Interviewer: The target is an HTH tetR-type domain-containing protein from Actinomycetes: MFGHSSKGVRPSWRREKPLPRISREQKERNRGRILAAAGEGFKARGIDGVGIDELMKAAGMSHGGFYNHFPSKEDLALEVLHQGFTDSLDTVAAVIDTHAHSGRAALHAIIDTYLSTEHRDHPEHGCASAALAADAGRHGVKAQEAYRRGLQGYIGAFADLLRVSARQRGTKLDARRAREQAIGLFSQMVGAQLIARAVAHADPGLSDEILSSNSKALKRLRM

The starting minibinder is: MVEITIPIYGEGFQRVKVEFPEGTEEAAKKFKEYMRALQKERNGNVTEEEVREYAKEYKEELEK

This is the structural model for those sequences.
């Protein structure tokens, strides 16, 4: 998939000819439903925690249709990882645009959203970075590569914002230092969310404290 | 000229600056929305070169 940057889907403003493939359109819609159900299911329960039958039921489809769309559960998981990070990075890009005049404000908004109780309590609608980190490590090199691409996007975005924020404060932050800080910031956010979720039902007070303590710590960093 | 920034994130993170003629601010905003939708459909597989090519093509369409 990655590496073929100019093929496939055209921008909507460039439509030239109708392609009346009703069967193809129906197949594409069904594939999208499976992918959406898998995205929510895998983020909520892990890749191993959701079977194909369960995914197809959640998508409103029979089990037999799965192999018409995906060669394996592993291939589905790879697409979920790629799409999940694309969705997450699109959200990050939108926050950056909303706070175009302040790198610090953009960073704070990202931290607030990521370390929110809403994100903790609804992993099925959340970021793949927290929900699927351990799964990527357990599901082979291709899953790790999918995670790596999303990770590089997060590191790049945070490093960029840290450098913007430094310039706005009248200071200089070189690219290497910004990258080191971005890696730390991302790692702390992911770690905090994972730990907060791990105790969310057994000790909601501690779970809240983990989120709030890490949010405060990250916001105290020079940004 | 009106300048907009298109974030791309298929490999790392980059902001691509694109210029549009004065008086085309609404079209520039729509172009940004089109590029956002395209990145989502391609799972982030959009390059700087493609953004520049599509911007050129889009601006040519506006002149018709």
């Amino acid at each position: 998939m990655f590496g073929h940057s100019s093929k496939g889907v055209r921008p909507s403003w460039r439509r030239e000819k109708p392609l009346p493939r009703i069967s193809r359109e129906q197949k594409e819609r069904n594939r999208g439903r499976i992918l959406a159900a898998a995205g929510e299911g895998f983020k909520a329960r892990g890749i191993d925690g959701v079977g194909i039958d369960e995914l197809m039921k959640a998508a409103g489809m029979s089990h037999g249709g799965f192999y018409n769309h995906f060669p394996s559960k592993e291939d589905l998981a790879l697409e979920v990882l790629h799409q999940g990070f694309t969705d997450s990075l699109d959200t990050v890009a939108a926050v950056i645009d909303t706070h175009a005049h302040s790198g610090r404000a953009a960073l704070h908004a990202i931290i607030d959203t990521y370390l929110s109780t809403e994100h903790r309590d609804h992993p099925e609608h959340g970021c793949a970075s927290a929900a699927l980190a351990a799964d990527a490590g357990r599901h082979g090199v291709k899953a790790q590569e999918a995670y790596r691409r999303g990770l590089q996007g997060y590191i790049g975005a945070f490093a960029d914002l840290l450098r913007v924020s430094a310039r706005q404060r009248g200071t200089k932050l070189d690219a290497r230092r910004a990258r080191e800080q971005a890696i730390g910031l991302f790692s702390q956010m992911v770690g905090a969310q994972l730990i907060a979720r791990a105790v969310a039902h057994a000790d909601p007070g501690l779970s809240d404290e983990i989120l709030s303590s890490n949010s405060k710590a990250l916001k105290r960093l020079r940004m | 000229m009106v300048e907009i920034t298109i974030p791309i994130y298929g490999e790392g993170f980059q902001r691509v600056k694109v210029e549009f003629p004065e008086g085309t601010e609404e079209a520039a905003k729509k172009f940004k929305e089109y590029m956002r939708a395209l990145q989502k459909e391609r799972n982030g597989n959009v390059t700087e070169e493609e953004v520049r090519e599509y911007a050129k093509e889009y601006k040519e369409e506006l002149e018709k």

All structures and binding effects here are model predictions, so experiments might show something different.

Does Asn45Leu make this a better binder?

Designer: No, a far worse one is predicted. Binder loop residue Asn45 hydrogen-bonds to the backbone of target His4, which a leucine side chain cannot do. The mutant has no reliable pose, so blaming that bond is an inference.

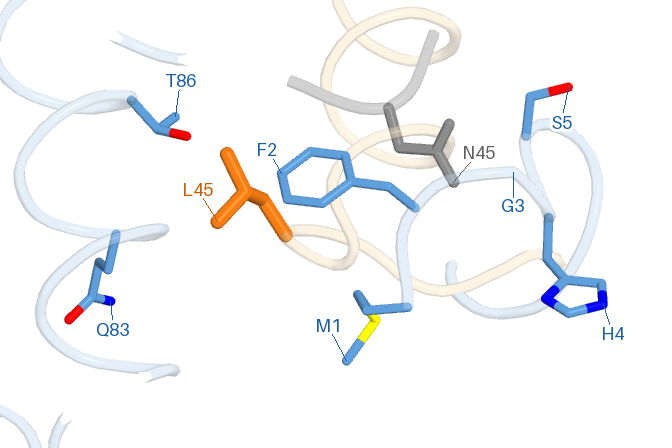
Asn45Leu overlaid on the earlier pose, with the old side chain gray, the new one orange and target residues, including His4, blue. The close-ups each come from a single predicted structure, whose polar contacts are dashed; the text follows the consensus of the predictions, so the two can differ.

Interviewer: Gain, loss or no change from Glu11Asp+Tyr34Phe+Glu63Ala?

Designer: A predicted gain, making this the running best. In the binder's first helix, ring 34 moves from target Trp13 to Phe2, Val9, Arg10 and Pro11, a largely nonpolar patch that plausibly suits phenylalanine. Binder loop position 11 loses its salt bridge to target Arg148, and position 63 has no lasting contact either way. No single mutation can take the credit.

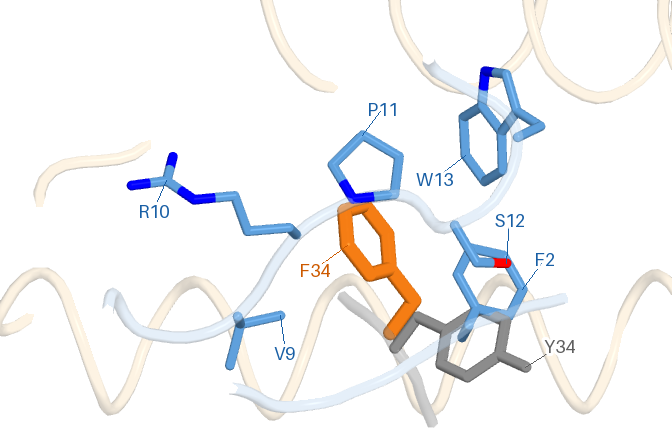
Tyr34Phe with target Phe2 and Val9 through Trp13.

Interviewer: Rank Arg15Glu against the running best: which binds more strongly?

Designer: The running best, as modelled. Arg15, on the binder's second strand, forms a salt bridge with target Asp160. Glutamate loses it and only grazes target Ile96, probably a poor fit beside another acid.

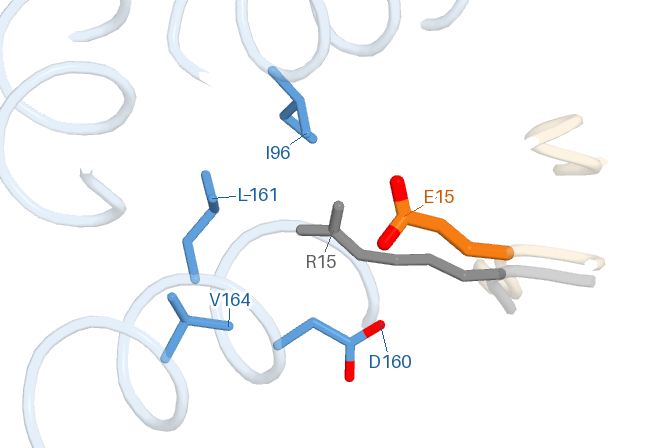
Arg15Glu with target Ile96 and Asp160.

Interviewer: Tell me if Tyr9Lys compromises binding.

Designer: Yes, predicted binding suffers severely. The binder's loop tyrosine lies against target Thr86, Leu89 and Asp90. With lysine, no dependable pose emerges. Perhaps a flexible, charged chain cannot replace a flat ring on that helix.

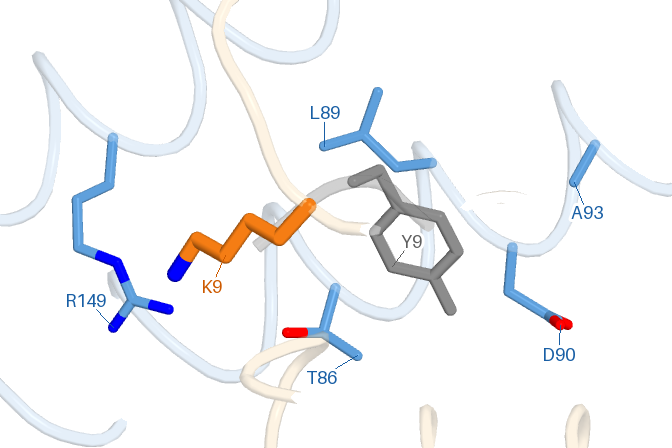
Tyr9Lys overlaid on the earlier pose, with target Thr86, Leu89 and Asp90.

Interviewer: Does Gln39Ile make this a better binder?

Designer: Yes, it is predicted to, and it carries forward. Gln39, in the binder's first helix, only brushes target Thr86, and isoleucine makes no lasting contact. Elsewhere, binder Asn43 gains a hydrogen bond to target Thr86 and binder Glu61 reaches target Met1, while binder Arg36 loses packing against target Asp90. Any benefit seems indirect.

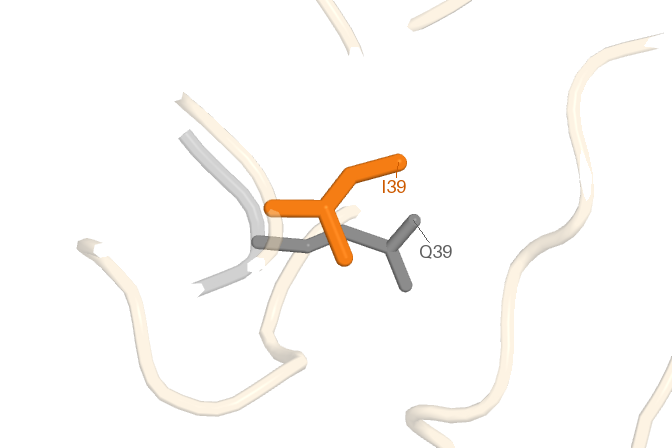
Gln39Ile, with no target residue near enough to draw.

Interviewer: Gain, loss or no change from Pro7Tyr?

Designer: A large predicted gain, and it joins the running best. On the binder's first strand, proline touches only target Ala93. Tyrosine also covers Ile96 and Asp97 and hydrogen-bonds to the latter, so its ring and hydroxyl appear to suit this mixed nonpolar and acidic surface. Salt bridges also form from binder Asp11 to target Arg148 and from binder Lys40 to target Asp87.

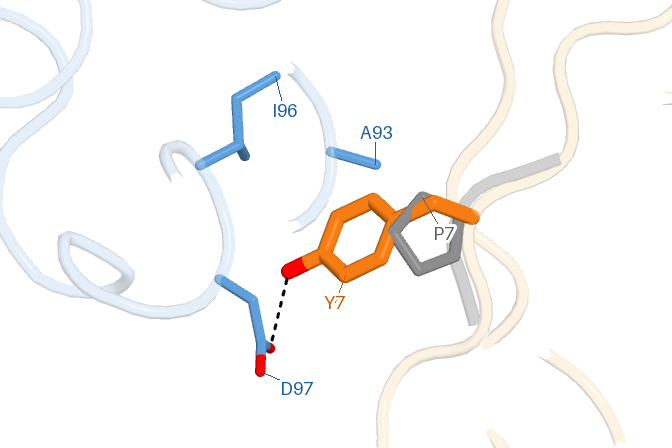
Pro7Tyr with target Ala93, Ile96 and Asp97.

Interviewer: Which binds more strongly, Lys40Leu or the running best?

Designer: The running best is expected to. Lys40, in the binder's first helix, forms salt bridges with target Asp87 and Asp90 and touches Thr86. Leucine merely rests against Asp90, suggesting that this acidic patch prefers a positive charge.

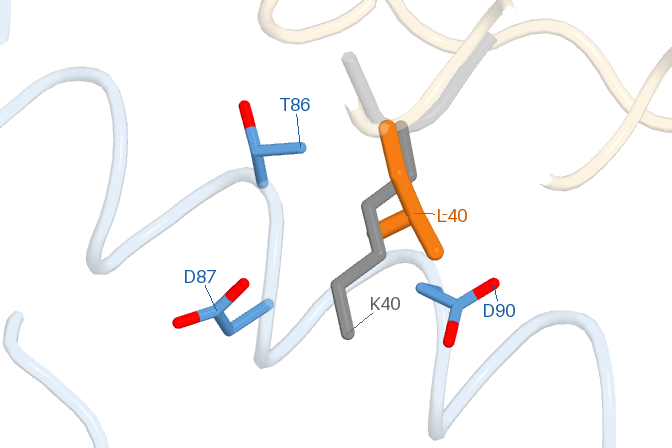
Lys40Leu with target Thr86, Asp87 and Asp90.

Interviewer: Tell me if Phe34Leu compromises binding.

Designer: No, predicted binding is intact. The pose shifts, and leucine meets target Trp13 and Arg14 instead of Phe2 and Val9 through Pro11. The new packing may offset what is lost. Without a gain, the binder keeps Phe34.

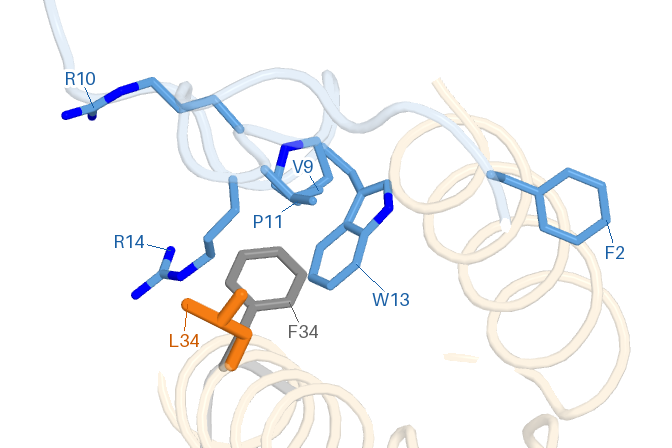
Phe34Leu with target Phe2, Val9, Pro11, Trp13 and Arg14.

Interviewer: Does Glu41Asp make this a better binder?

Designer: No, it is predicted to be about the same. Glu41, in the binder's first helix, touches target Gly8 and Val9 and hydrogen-bonds to the Val9 backbone. The shorter aspartate retains only the Val9 packing, so that bond seems dispensable.

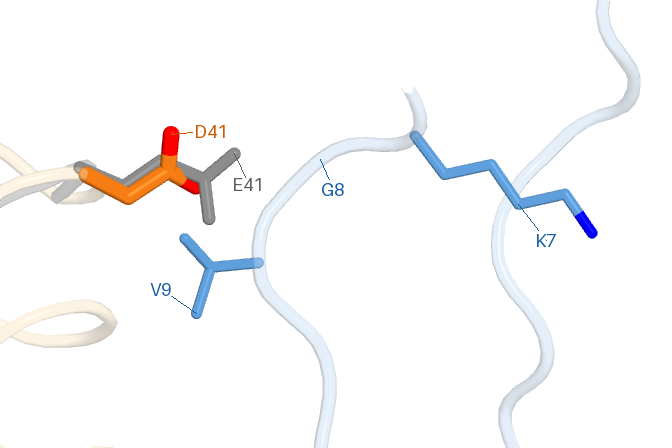
Glu41Asp with target Lys7, Gly8 and Val9.

Interviewer: Gain, loss or no change from Asn43Lys?

Designer: No real change is predicted. The binder's loop asparagine touches target His82 and hydrogen-bonds to Thr86. Lysine lies along target His82, Gln83 and Thr86, and its backbone bonds to Arg149. Binder Gly10 loses its own bond to that arginine, so the changes may cancel.

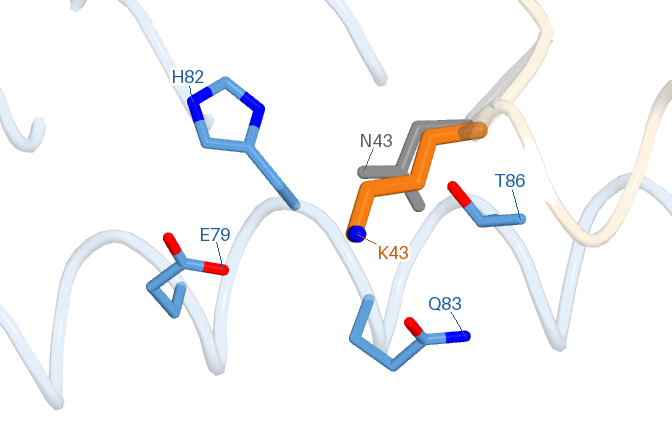
Asn43Lys with target His82, Gln83 and Thr86.

Interviewer: Rank Glu61Trp against the running best: which binds more strongly?

Designer: Neither; they look equivalent in the prediction. Both side chains meet target Trp13 from the binder's second helix, and the larger ring finds no additional partner.

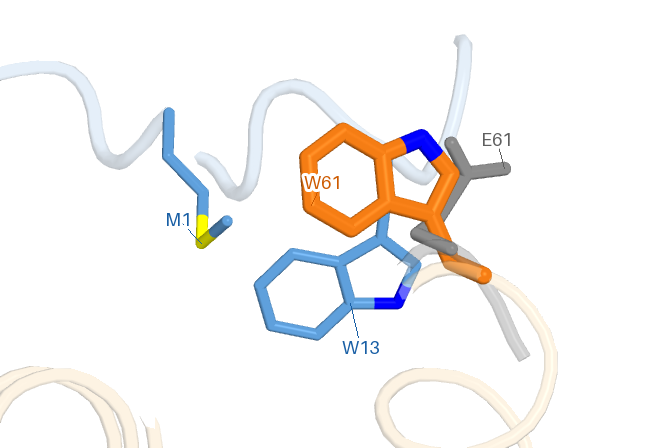
Glu61Trp with target Met1 and Trp13.

Interviewer: Tell me if Arg15Val+Ala37Phe+Leu38Tyr compromises binding.

Designer: Yes, modelled binding weakens. Valine gives up the salt bridge to target Asp160, and the bulkier residues at binder helix positions 37 and 38 lose contact with target Val9. The missing bridge echoes Arg15Glu, but this mutant cannot separate the causes.

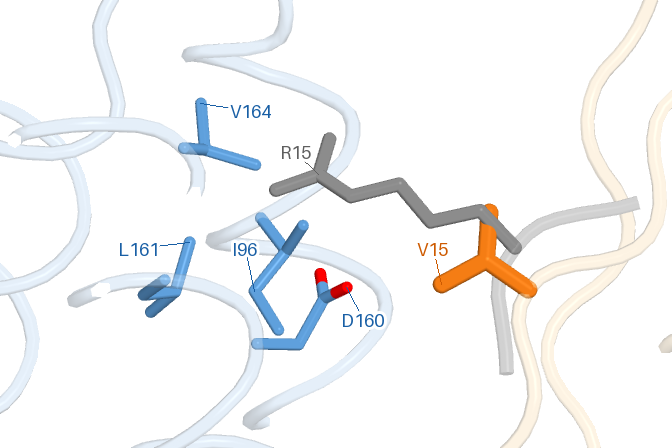
Arg15Val with target Ile96 and Asp160.

Interviewer: Does Tyr7Gln make this a better binder?

Designer: No, it is predicted to be far worse. Glutamine still touches target Ala93 and Ile96 and hydrogen-bonds to Asp97, losing only the packing against Asp97. That small difference hardly explains so large a drop, though it suggests the ring's broad surface matters beyond the hydrogen bond.

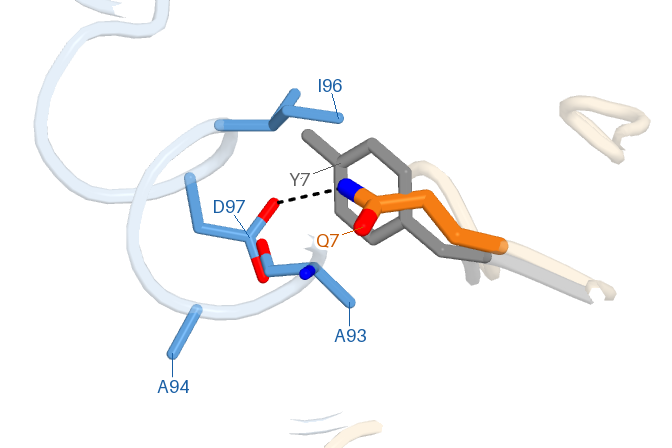
Tyr7Gln with target Ala93, Ile96 and Asp97.

Interviewer: Gain, loss or no change from Phe31Tyr+Leu38Tyr+Asn43Leu?

Designer: Essentially no computed change. In the binder's first helix, position 31 leaves target Phe2, and position 38 goes from resting on target Val9 to skimming it and Ser6. Binder Leu43 trades the contact with target His82 and the Thr86 hydrogen bond for packing against Gln83 and Thr86. The effects could be small or compensating.

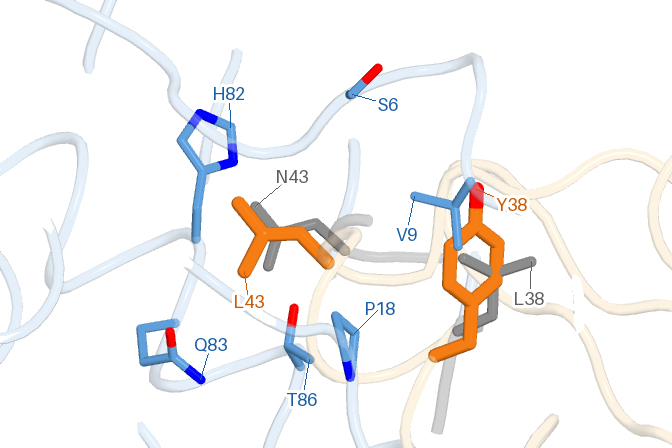
Leu38Tyr+Asn43Leu with target Ser6, Val9, His82, Gln83 and Thr86.

Interviewer: Which binds more strongly, Tyr9His or the running best?

Designer: Neither, by prediction. Histidine keeps target Leu89 and Asp90 but loses Thr86, and binder Lys40 lets go of target Asp90 without evident cost. Set beside Tyr9Lys, this suggests that binder position 9 needs a ring rather than tyrosine specifically.

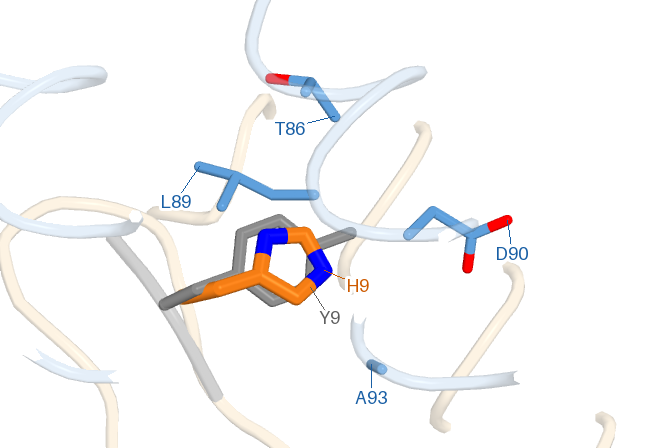
Tyr9His with target Thr86, Leu89 and Asp90.

Interviewer: Tell me if Tyr54Leu compromises binding.

Designer: No, binding is expected to hold. Tyr54, in the binder's second helix, rests against target Pro11, while leucine has no lasting contact. That packing apparently contributes little.

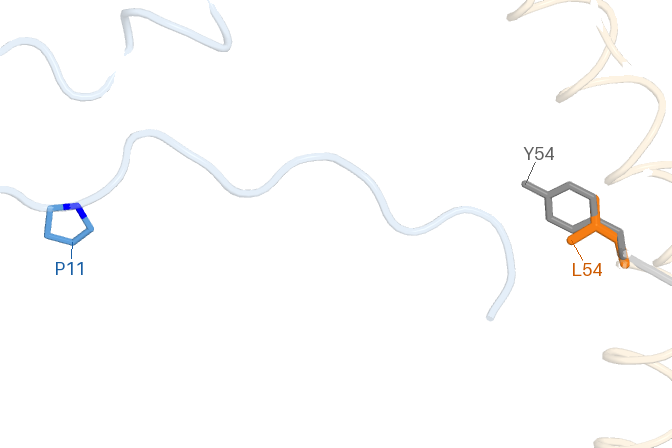
Tyr54Leu with target Pro11.

Interviewer: Does Arg36Tyr make this a better binder?

Designer: No, a far worse one, as modelled. Arg36, in the binder's first helix, forms a salt bridge with target Asp90, whereas tyrosine finds no stable partner. Binder Lys40 also loses that aspartate, and binder Asn45 loses a hydrogen bond to target Arg149. The arginine may anchor a wider polar network.

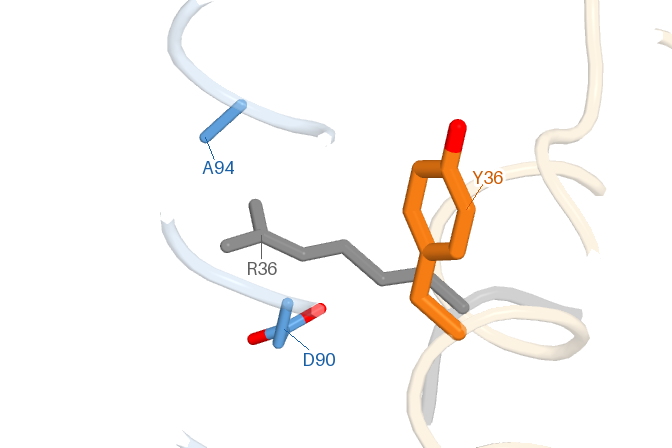
Arg36Tyr with target Asp90 and Ala94.

Interviewer: Which design is best overall?

Designer: The one carrying Pro7Tyr+Glu11Asp+Tyr34Phe+Gln39Ile+Glu63Ala. It is predicted to bind far better than the start, with a confidently modelled interface.

Its sequence is: MVEITIYIYGDGFQRVKVEFPEGTEEAAKKFKEFMRALIKERNGNVTEEEVREYAKEYKEELAK

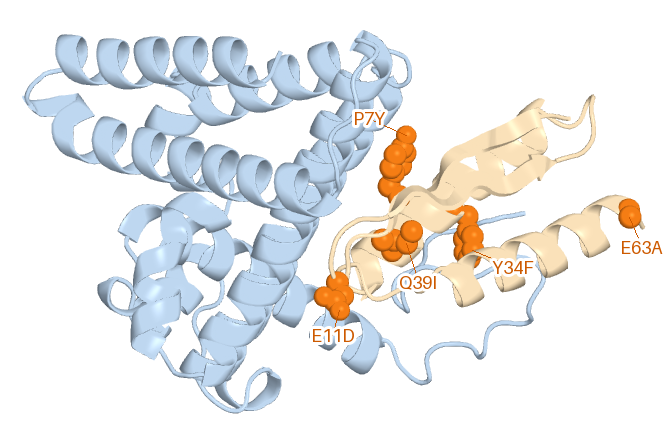
The final complex, with the target pale blue, the binder pale orange and side chains that differ from the start as orange spheres.

Interviewer: What does this target want from a binder?

Designer: The predictions favor rings against the target helix running from Thr86 to Asp97: tyrosine at binder position 7, and tyrosine or histidine at 9. They also favor positive charges facing the target's aspartates, with binder Arg36 at target Asp90, binder Lys40 at target Asp87 and Asp90, and binder Arg15 at target Asp160. The binder's polar Asn45 is worth preserving. Binder Phe13 and Lys32 also contact the target, but no mutant tests them.

Binder positions 34, 41, 54 and 61, facing the target's N-terminal loop, tolerate the single substitutions tried, as does 43, and extra bulk at 43 or 61 brings no predicted gain. The changes to avoid are replacing the rings at 7 and 9 with flexible polar chains, putting leucine at 45, and removing or reversing the positive charges at 15, 36 and 40.